Designing a minibinder against a short-chain dehydrogenase/reductase (SDR) from Pseudomonadota

Target sequence: MILRLAHECSDVVEQRLHIPFAGVSDYVASKAAVAAYTRGWSRDLGPRNITLNVIQPGAINTEMNPDDGPFAETLKGMASLGRYGQPDDIAAAVAFLVSPDASYITGATLNVDGGQSA

Starting binder sequence: SGKIRIVIVFPDDELRVYVVIDDENEKDKEGRREAIVILEEILEQFPSILGLPEEQEEELEEFLESLLEKIENN

Computed backbone of the complex, before any changes:
Amino acid sequence: MILRLAHECSDVVEQRLHIPFAGVSDYVASKAAVAAYTRGWSRDLGPRNITLNVIQPGAINTEMNPDDGPFAETLKGMASLGRYGQPDDIAAAVAFLVSPDASYITGATLNVDGGQSA
Amino acid sequence: SGKIRIVIVFPDDELRVYVVIDDENEKDKEGRREAIVILEEILEQFPSILGLPEEQEEELEEFLESLLEKIENN
Repeated sequence: MILRLAHECSDVVEQRLHIPFAGVSDYVASKAAVAAYTRGWSRDLGPRNITLNVIQPGAINTEMNPDDGPFAETLKGMASLGRYGQPDDIAAAVAFLVSPDASYITGATLNVDGGQSA
Repeated sequence: SGKIRIVIVFPDDELRVYVVIDDENEKDKEGRREAIVILEEILEQFPSILGLPEEQEEELEEFLESLLEKIENN
């Protein structure tokens, strides 16, 4: 799925870091902090023609959190769409936000979560 | 027109950064170098923002160096 994104946008640089959180409070605070700093950073980057945006995924069907796993019914119930997303749902949002068509979008946080945060 | 477009994806236990550099015909790469300096300042703030434990601090430093190297060489 991510390879498909890289194939369709040949100049995409991707880097990942695993971050094990000790608890829910640390996780929630970290997500809020990144979103808030993104807004400020986007103002610093704008004069250089750089856009900076955040995607916050909901429950995505992966080996670590499968859509038929022990948390599936709970997480589906939290989403307005009543289902997990797929890795391709996140990849499509990334592809759009890094494309020239999104060149006026900066400092934004986009929830790709089936309505979970609504 | 946006020369560099950055997206941060923050799933439950992973930080992902995607960068596209739309750098047409800039041989001296001056704009790219300025963007790299700004990104370096921003990304160096991630340990404090994320509250990372000391044992993961090295992994974050490698993450940042790798990302910036990819950006510089792309």

Every structure and outcome here is a computer prediction, and none has been confirmed by experiment.

Problem: The starting binder is the first template. Its Ile4 lies against target Ile50, Val20 meets target Val12 and Val98, and Ser66 grazes target Gln15. What consequence is I4Q/V20Y/S66H predicted to have for binding?

Solution: Predicted binding becomes much weaker. Gln4 keeps the old contacts, but Tyr20 turns to target Cys9 and Asp11, and His66 only brushes target Val13. The tyrosine may be too bulky for the nonpolar spot that valine fills.

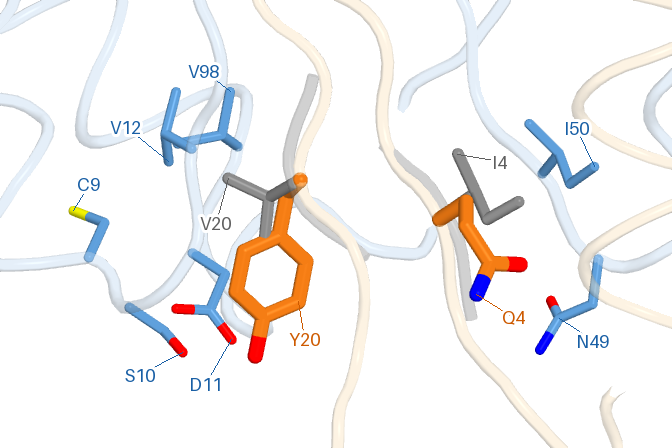
V20Y and I4Q are shown near target Asp11, Val12, Ile50 and Val98, with old side chains gray, new ones orange and target residues blue. Each close-up shows one of several predicted models, with close polar atoms joined by dashes; the text counts only contacts that most of the models share.

Problem: The template's Ile8, in its first strand, rests on target Leu52. Leu15, in its second strand, touches target Ile19, and Glu34 forms a salt bridge with target Arg48. Does I8K/L15Q/E34F strengthen or weaken the modelled complex?

Solution: It weakens it greatly, and the mutant cannot be placed reliably on the target. Charged or polar groups at two nonpolar contacts could be responsible, as could the removal of the acid.

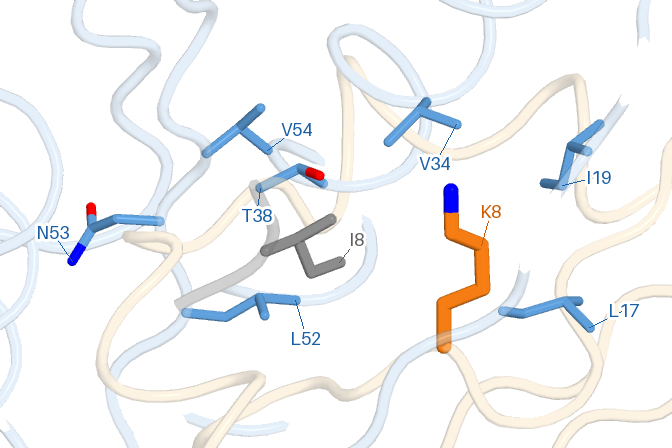
I8K is overlaid on the template's pose, near target Val34, Leu52 and Val54.

Problem: Binder Ile6 lies against target Ile50 and Leu52, Phe46 meets target Trp41, and Glu59 skims target Leu17 and His18. What is your best estimate of whether I6Q/F46P/E59K strengthens, weakens or preserves binding?

Solution: It weakens binding sharply, by this estimate, leaving no dependable model of the complex. Glutamine brings an amide to a greasy surface, while proline removes an aromatic ring and may distort the binder's first helix.

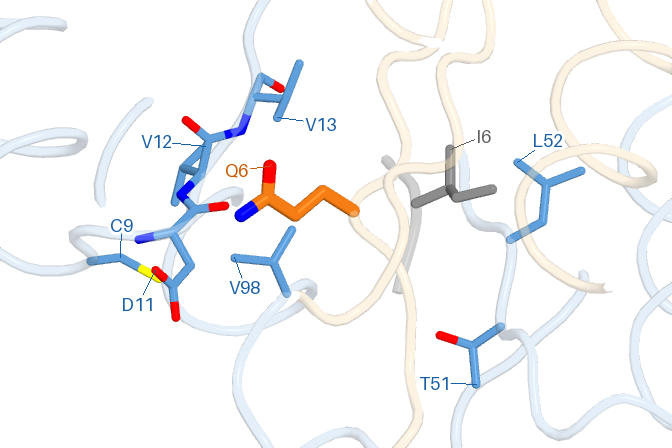
I6Q is superimposed on the template's pose, with target Thr51, Leu52 and Val98.

Problem: Binder Ser1 hardly reaches target Asn49, Leu15 touches target Ile19, and Leu50 sits against target Ser30. What is the expected consequence of S1G/L15R/L50M for binding?

Solution: Binding is expected to become far weaker, and the binder's position is uncertain. The charge of Arg15 beside a nonpolar target residue is a plausible cause, though it is not tested alone.

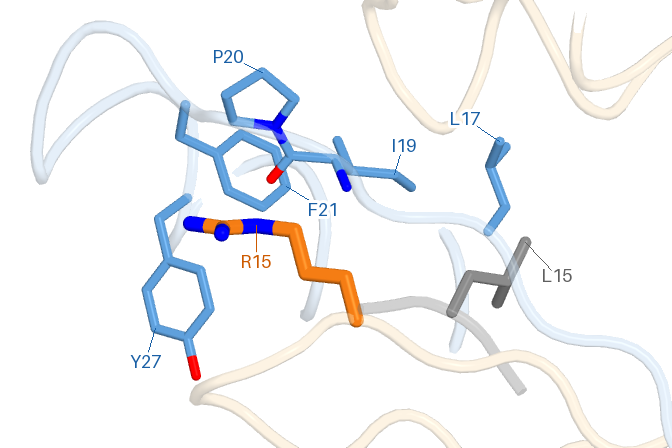
L15R is laid onto the template's pose, beside target Leu17, Ile19 and Phe21.

Problem: Binder Val9 contacts target Ile55 and Pro57, Glu14 pairs with target Arg16, and Glu59 lies at the fringe of target Leu17 and His18. Does V9I/E14K/E59R strengthen or weaken the predicted complex?

Solution: It weakens it severely, and no trustworthy arrangement emerges. Lys14 would put a positive charge where an acid meets the target's arginine, so repulsion may contribute.

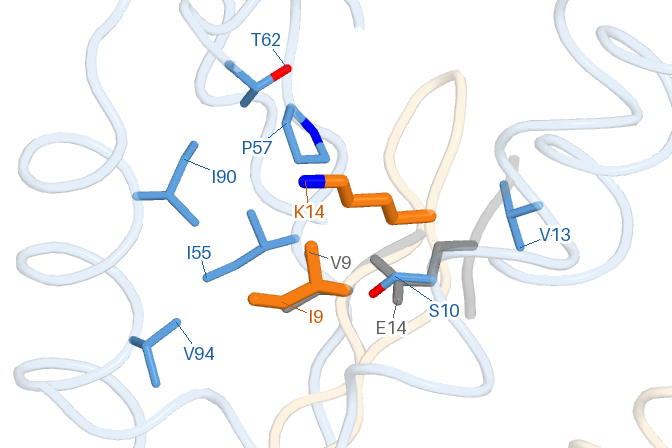
V9I and E14K are shown with target Val13, Ile55, Pro57 and Ile90.

Problem: Binder Ser1 and Lys3 sit by target Asn49, with Lys3 bonded to it through the backbone. Lys70 touches target Val13 and hydrogen bonds to target Glu14 and Gln15. Would you estimate that S1D/K3M/K70E strengthens, weakens or preserves binding?

Solution: It weakens binding, by this estimate. Asp1 and Met3 reach target Ser103, but the backbone bond at position 3 goes, and Glu70 retains only the Val13 contact. An acid cannot donate hydrogen bonds as lysine does, which may be part of the cost.

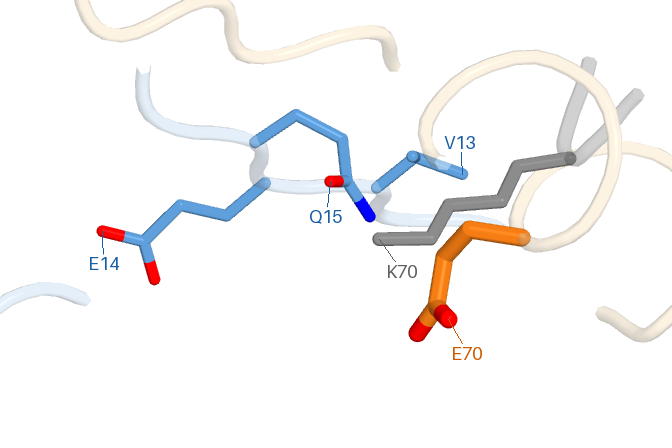
K70E is shown beside target Val13, Glu14 and Gln15.

Problem: Binder Lys3 adjoins target Asn49, Ile4 adjoins target Ile50, and Ile49 spans target Ala33, Tyr37 and Trp41. What does K3N/I4L/I49V do to predicted binding?

Solution: Predicted binding becomes much weaker. Leu4 keeps its contacts, but Asn3 scarcely meets the target and Val49 reaches only target Tyr37. The shorter side chains probably leave the surface less well covered.

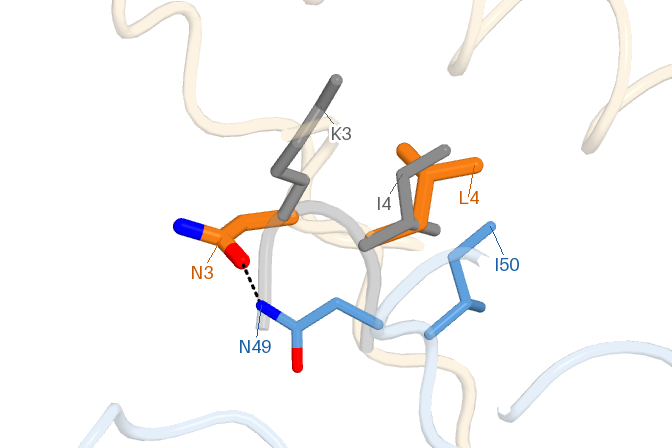
I4L and K3N are shown next to target Asn49 and Ile50.

Problem: Binder Arg5 runs along target Val98, Ser99 and Pro100, hydrogen bonding to the backbone there. Glu34 pairs with target Arg48, and Gln56 bonds to the backbone of target His18. Does R5Q/E34S/Q56V strengthen or weaken the computed complex?

Solution: It weakens it greatly. Gln5 loses target Pro100 and the bond to Val98, Ser34 forms no salt bridge, and Val56 trades its hydrogen bond for contact with target Leu17. Lost reach and lost polar pairing may both matter.

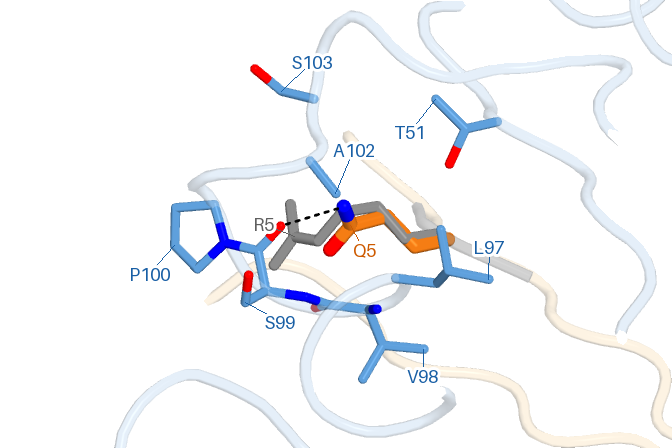
R5Q is shown with target Val98, Ser99 and Pro100.

Problem: Binder Asp12, in the loop between the strands, grazes target Phe21 and Tyr27. Phe63 covers target Gln15, Arg16 and Leu17, and Asn74 meets target Asp11 and Val13. By your estimate, does D12P/F63M/N74Q strengthen, weaken or preserve binding?

Solution: It strengthens binding, by this estimate, and this mutant becomes the template. Pro12 settles against target Tyr27, as does binder Phe10. Met63 keeps target Gln15 and Leu17, and Gln74 still bonds to target Asp11. Proline may stiffen the loop while offering the tyrosine a nonpolar face, but the credit cannot be divided among the replacements.

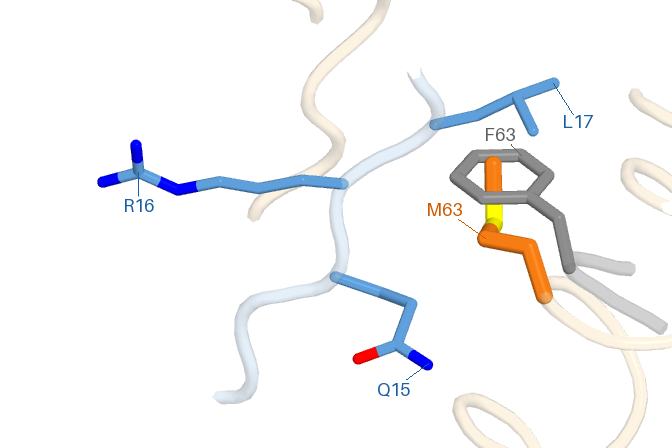
F63M is shown against target Gln15, Arg16 and Leu17.

Problem: In the new template, Lys3 meets target Asn49 and Ser103, and Leu15 bonds through its backbone to target Leu17. Tyr18 touches target Val94 and Glu14, hydrogen bonding to the latter. What consequence is predicted for K3V/L15I/Y18F?

Solution: Predicted binding becomes weaker. Val3 all but lets go of the target. Ile15 gains target Ile19, and Phe18 gives up the hydrogen bond while adding target Ala6 and Val12. The lost contacts or the branched shape of Ile15 may outweigh these gains.

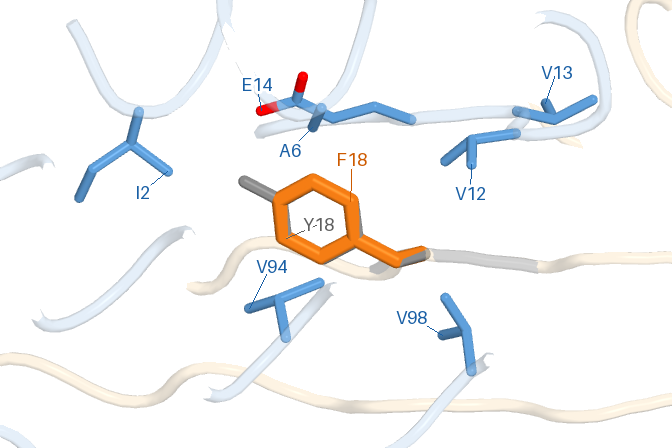
Y18F is shown among target Ala6, Val12, Glu14 and Val94.

Problem: Binder Arg5 holds the target's Val98 to Pro100 stretch, Ile38 touches target Leu45, Arg48 and Ile50, and Leu67 touches target Val13 and Gln15. Does R5E/I38M/L67S strengthen or weaken the modelled complex?

Solution: It weakens it markedly. Glu5 keeps only target Val98, Met38 loses target Ile50, and Ser67 is left with a hydrogen bond to target Gln15. Glutamate cannot donate to backbone carbonyls as arginine does, a likely part of the loss.

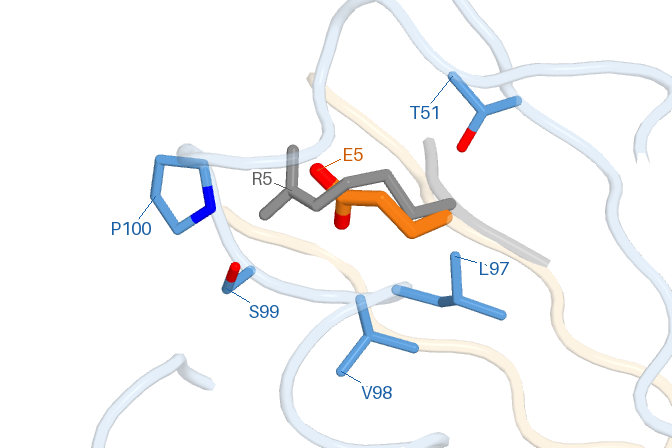
R5E is shown near target Val98, Ser99 and Pro100.

Problem: Binder Ile4 and Ile8 rest on target Ile50 and Leu52 respectively, and Glu14 forms a salt bridge with target Arg16. What is your estimate for I4E/I8T/E14A: stronger, weaker or preserved binding?

Solution: Binding is far weaker, by this estimate, with no reliable placement of the binder. The mutant makes the first strand's nonpolar face more polar and removes a charge pair, and either change could unsettle it.

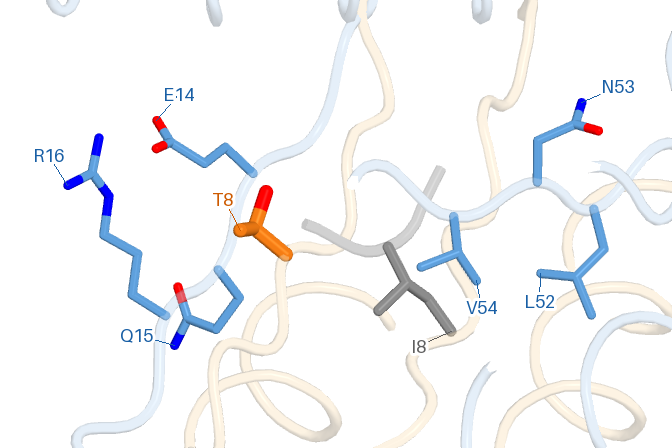
I8T is overlaid on the template's pose, by target Leu52, Asn53 and Val54.

Problem: Binder Lys3 contacts target Asn49 and Ser103, Ile8 contacts target Leu52, and Asp13 lies against target His18, with backbone bonds to His18 and Ile19. How is K3A/I8A/D13E expected to affect binding?

Solution: Binding is expected to become much weaker. Ala3 makes only slight contact, and Glu13 loses target His18. Ala8 keeps its backbone bonds but touches target Val54 instead of Leu52, suggesting that strand pairing needs the support of a sizeable nonpolar side chain.

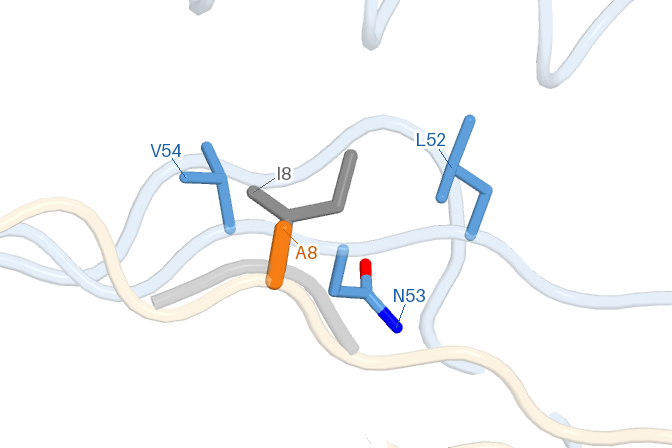
I8A is shown with target Leu52, Asn53 and Val54.

Problem: Binder Ile8 sits on target Leu52, Leu15 pairs its backbone with target Leu17, and Glu34 leans on target Arg48. Does I8Q/L15S/E34L strengthen or weaken the predicted complex?

Solution: It weakens it greatly. Ser15 and Leu34 keep their partners, while Gln8 shifts from target Leu52 to Val54. Lysine, threonine, alanine and glutamine at position 8 all accompany large predicted losses, so both size and hydrophobicity probably matter, although each comes with other replacements.

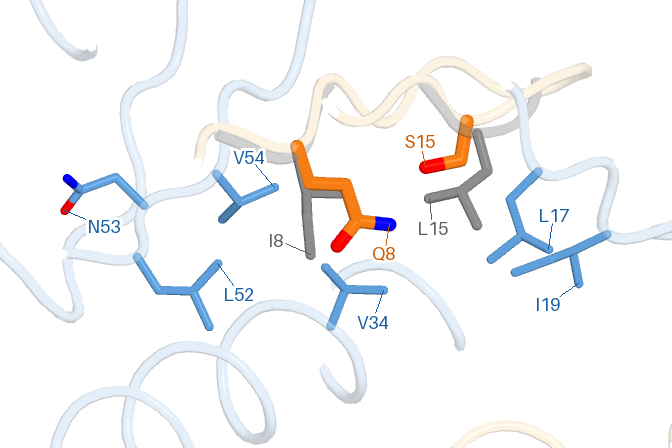
I8Q and L15S are shown with target Leu17, Ile19, Leu52 and Val54.

Problem: Binder Arg5 extends along target Val98, Ser99 and Pro100, Pro12 meets target Tyr27, and Leu15 pairs with target Leu17. Would you estimate that R5H/P12F/L15I strengthens, weakens or preserves binding?

Solution: It weakens binding, by this estimate. Phe12 stays on target Tyr27 and Ile15 adds target Ile19, but binder Glu14 loses its salt bridge. His5 bonds to target Thr51 and abandons Ser99 and Pro100. Like glutamine and glutamate, histidine seems too short to stand in for arginine.

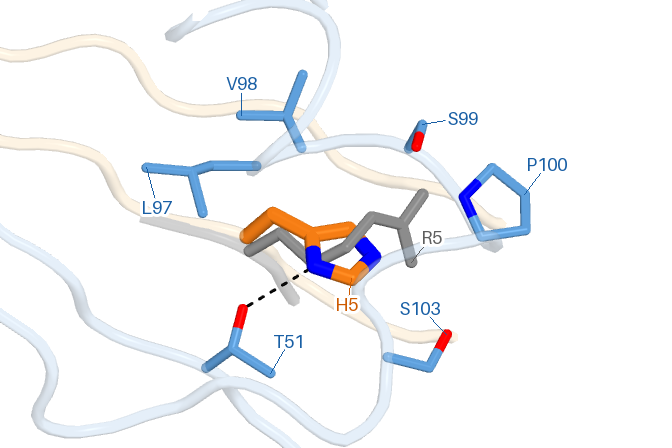
R5H is shown near target Thr51, Val98, Ser99 and Pro100.

Problem: Along the binder's second helix, Leu60 touches target Leu17, and Leu67 touches target Val13 and Gln15. The terminal Gln74 bonds to the backbone of target Asp11. What consequence does L60V/L67R/Q74M have for computed binding?

Solution: Computed binding becomes weaker. Val60 keeps its partner, but Arg67 loses target Val13 and Met74 finds no lasting contact. Serine at position 67 also loses Val13, so a nonpolar side chain may hold this helix better.

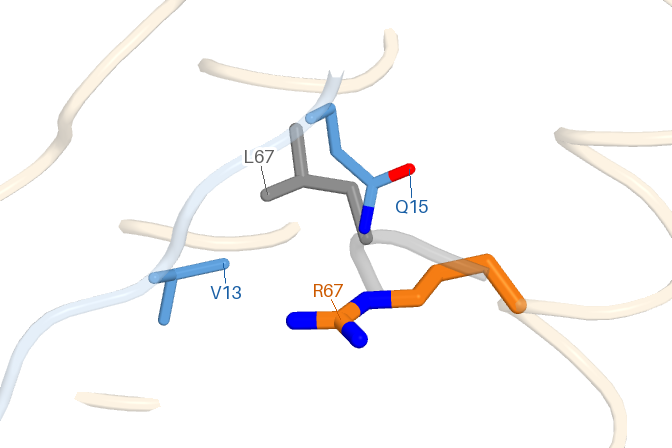
L67R is shown by target Val13 and Gln15, with the template overlaid on the mutant's pose.

Problem: Binder Phe10 nestles among target Phe21, Tyr27, Ser30, Lys31 and Val34. Asp13 lies against target His18, and Glu14 pairs with target Arg16. Does F10W/D13N/E14Q strengthen or weaken the modelled complex?

Solution: It weakens it. Trp10 gains target Ile19 and a hydrogen bond to Ser30, but no longer leans on Tyr27. Asn13 keeps only its backbone bonds, and neutral Gln14 cannot form the salt bridge. The lost charge or a poorer fit of the larger ring may explain the result.

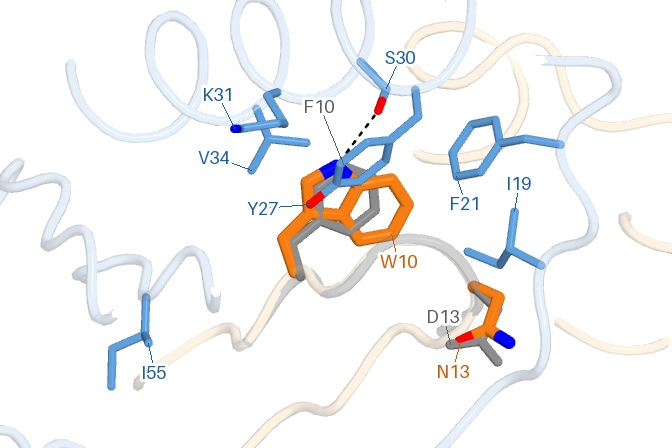
F10W and D13N are shown among target Ile19, Phe21, Tyr27, Ser30 and Val34.

Problem: Binder Phe10 occupies that same pocket, while Glu14 and Glu34 meet target Arg16 and Arg48 respectively. By your estimate, does F10H/E14D/E34Y strengthen, weaken or preserve binding?

Solution: It weakens binding, by this estimate. Asp14 keeps the salt bridge and Tyr34 still touches target Arg48. His10 bonds to target Ser30 but loses Phe21. As with tryptophan, the added hydrogen bond may not make up for phenylalanine's fit.

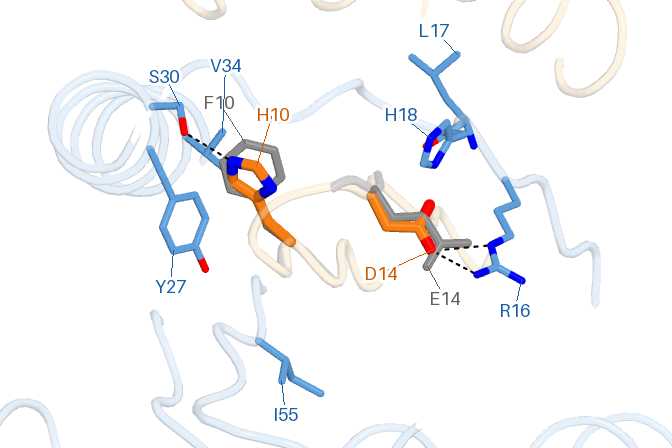
F10H and E14D are shown with target Arg16, Tyr27, Ser30 and Val34.

Problem: Binder Tyr18 touches target Val94 and hydrogen bonds to target Glu14. Ile38 meets target Leu45, Arg48 and Ile50, and Gln56 bonds to the backbone of target His18. What consequence is Y18F/I38V/Q56M predicted to have for binding?

Solution: Predicted binding becomes stronger, and this mutant becomes the template. Phe18 adds target Val12, Val38 keeps only target Leu45, and Met56 spreads over target Leu17, Ile19 and Pro20. New salt bridges join binder Arg16 to target Glu14 and binder Glu41 to target Arg48. Methionine may help by covering a nonpolar patch that valine only partly reaches. Y18F also occurs in a mutant predicted to be weaker, so its own contribution is unclear.

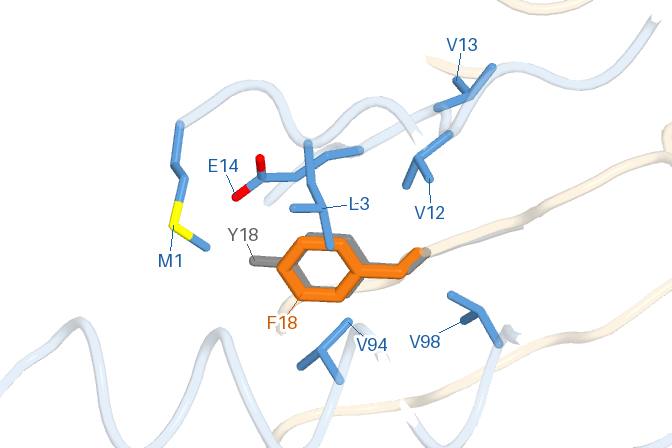
Y18F is shown with target Val12, Glu14, Val94 and Val98.

The best design overall carries D12P/Y18F/I38V/Q56M/F63M/N74Q. Its interface is modelled with confidence, and it is predicted to bind far better than the starting binder.

Final binder sequence: SGKIRIVIVFPPDELRVFVVIDDENEKDKEGRREAIVVLEEILEQFPSILGLPEEMEEELEEMLESLLEKIENQ

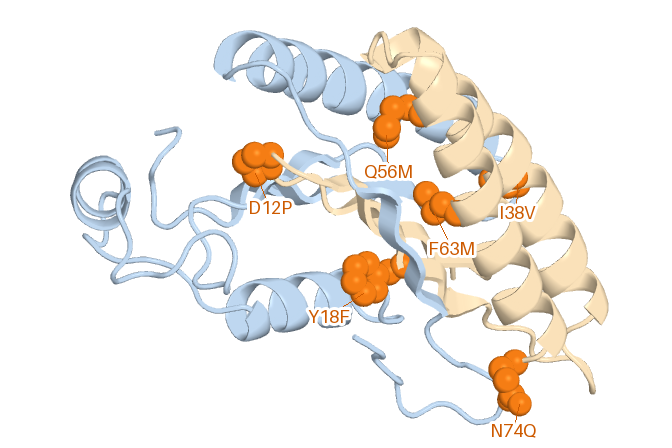
The whole final complex is shown with the target pale blue, the binder pale orange and the side chains that differ from the start as orange spheres.

Because every mutant combines replacements, the preferences at single positions are inferences. The predictions favor a binder whose two strands pair with the target's backbone, one along target Asn49 to Ile55 and the other along target Val13 to Ile19. They favor isoleucine at binder positions 4, 6 and 8, over target Ile50, Leu52 and Val54, along with leucine at 15 and a compact valine at 20. In the loop between the strands, they favor binder Phe10 in the pocket around target Phe21 and Val34, and Pro12 against target Tyr27.

On the binder's helices, the predictions favor nonpolar side chains with enough reach: Phe46 and Ile49 at target Trp41, and Met56, Leu60, Met63 and Leu67 along the target's Gln15 to Pro20 stretch. Among charged residues, they favor binder Arg5 and Lys70 as donors to the target's backbone, Lys3 by target Asn49, and glutamates at 14 and 34 facing target Arg16 and Arg48. They disfavor polar or undersized residues on the first strand's nonpolar face, shorter side chains at binder position 5, other rings at 10, and removal or reversal of the charge at 14.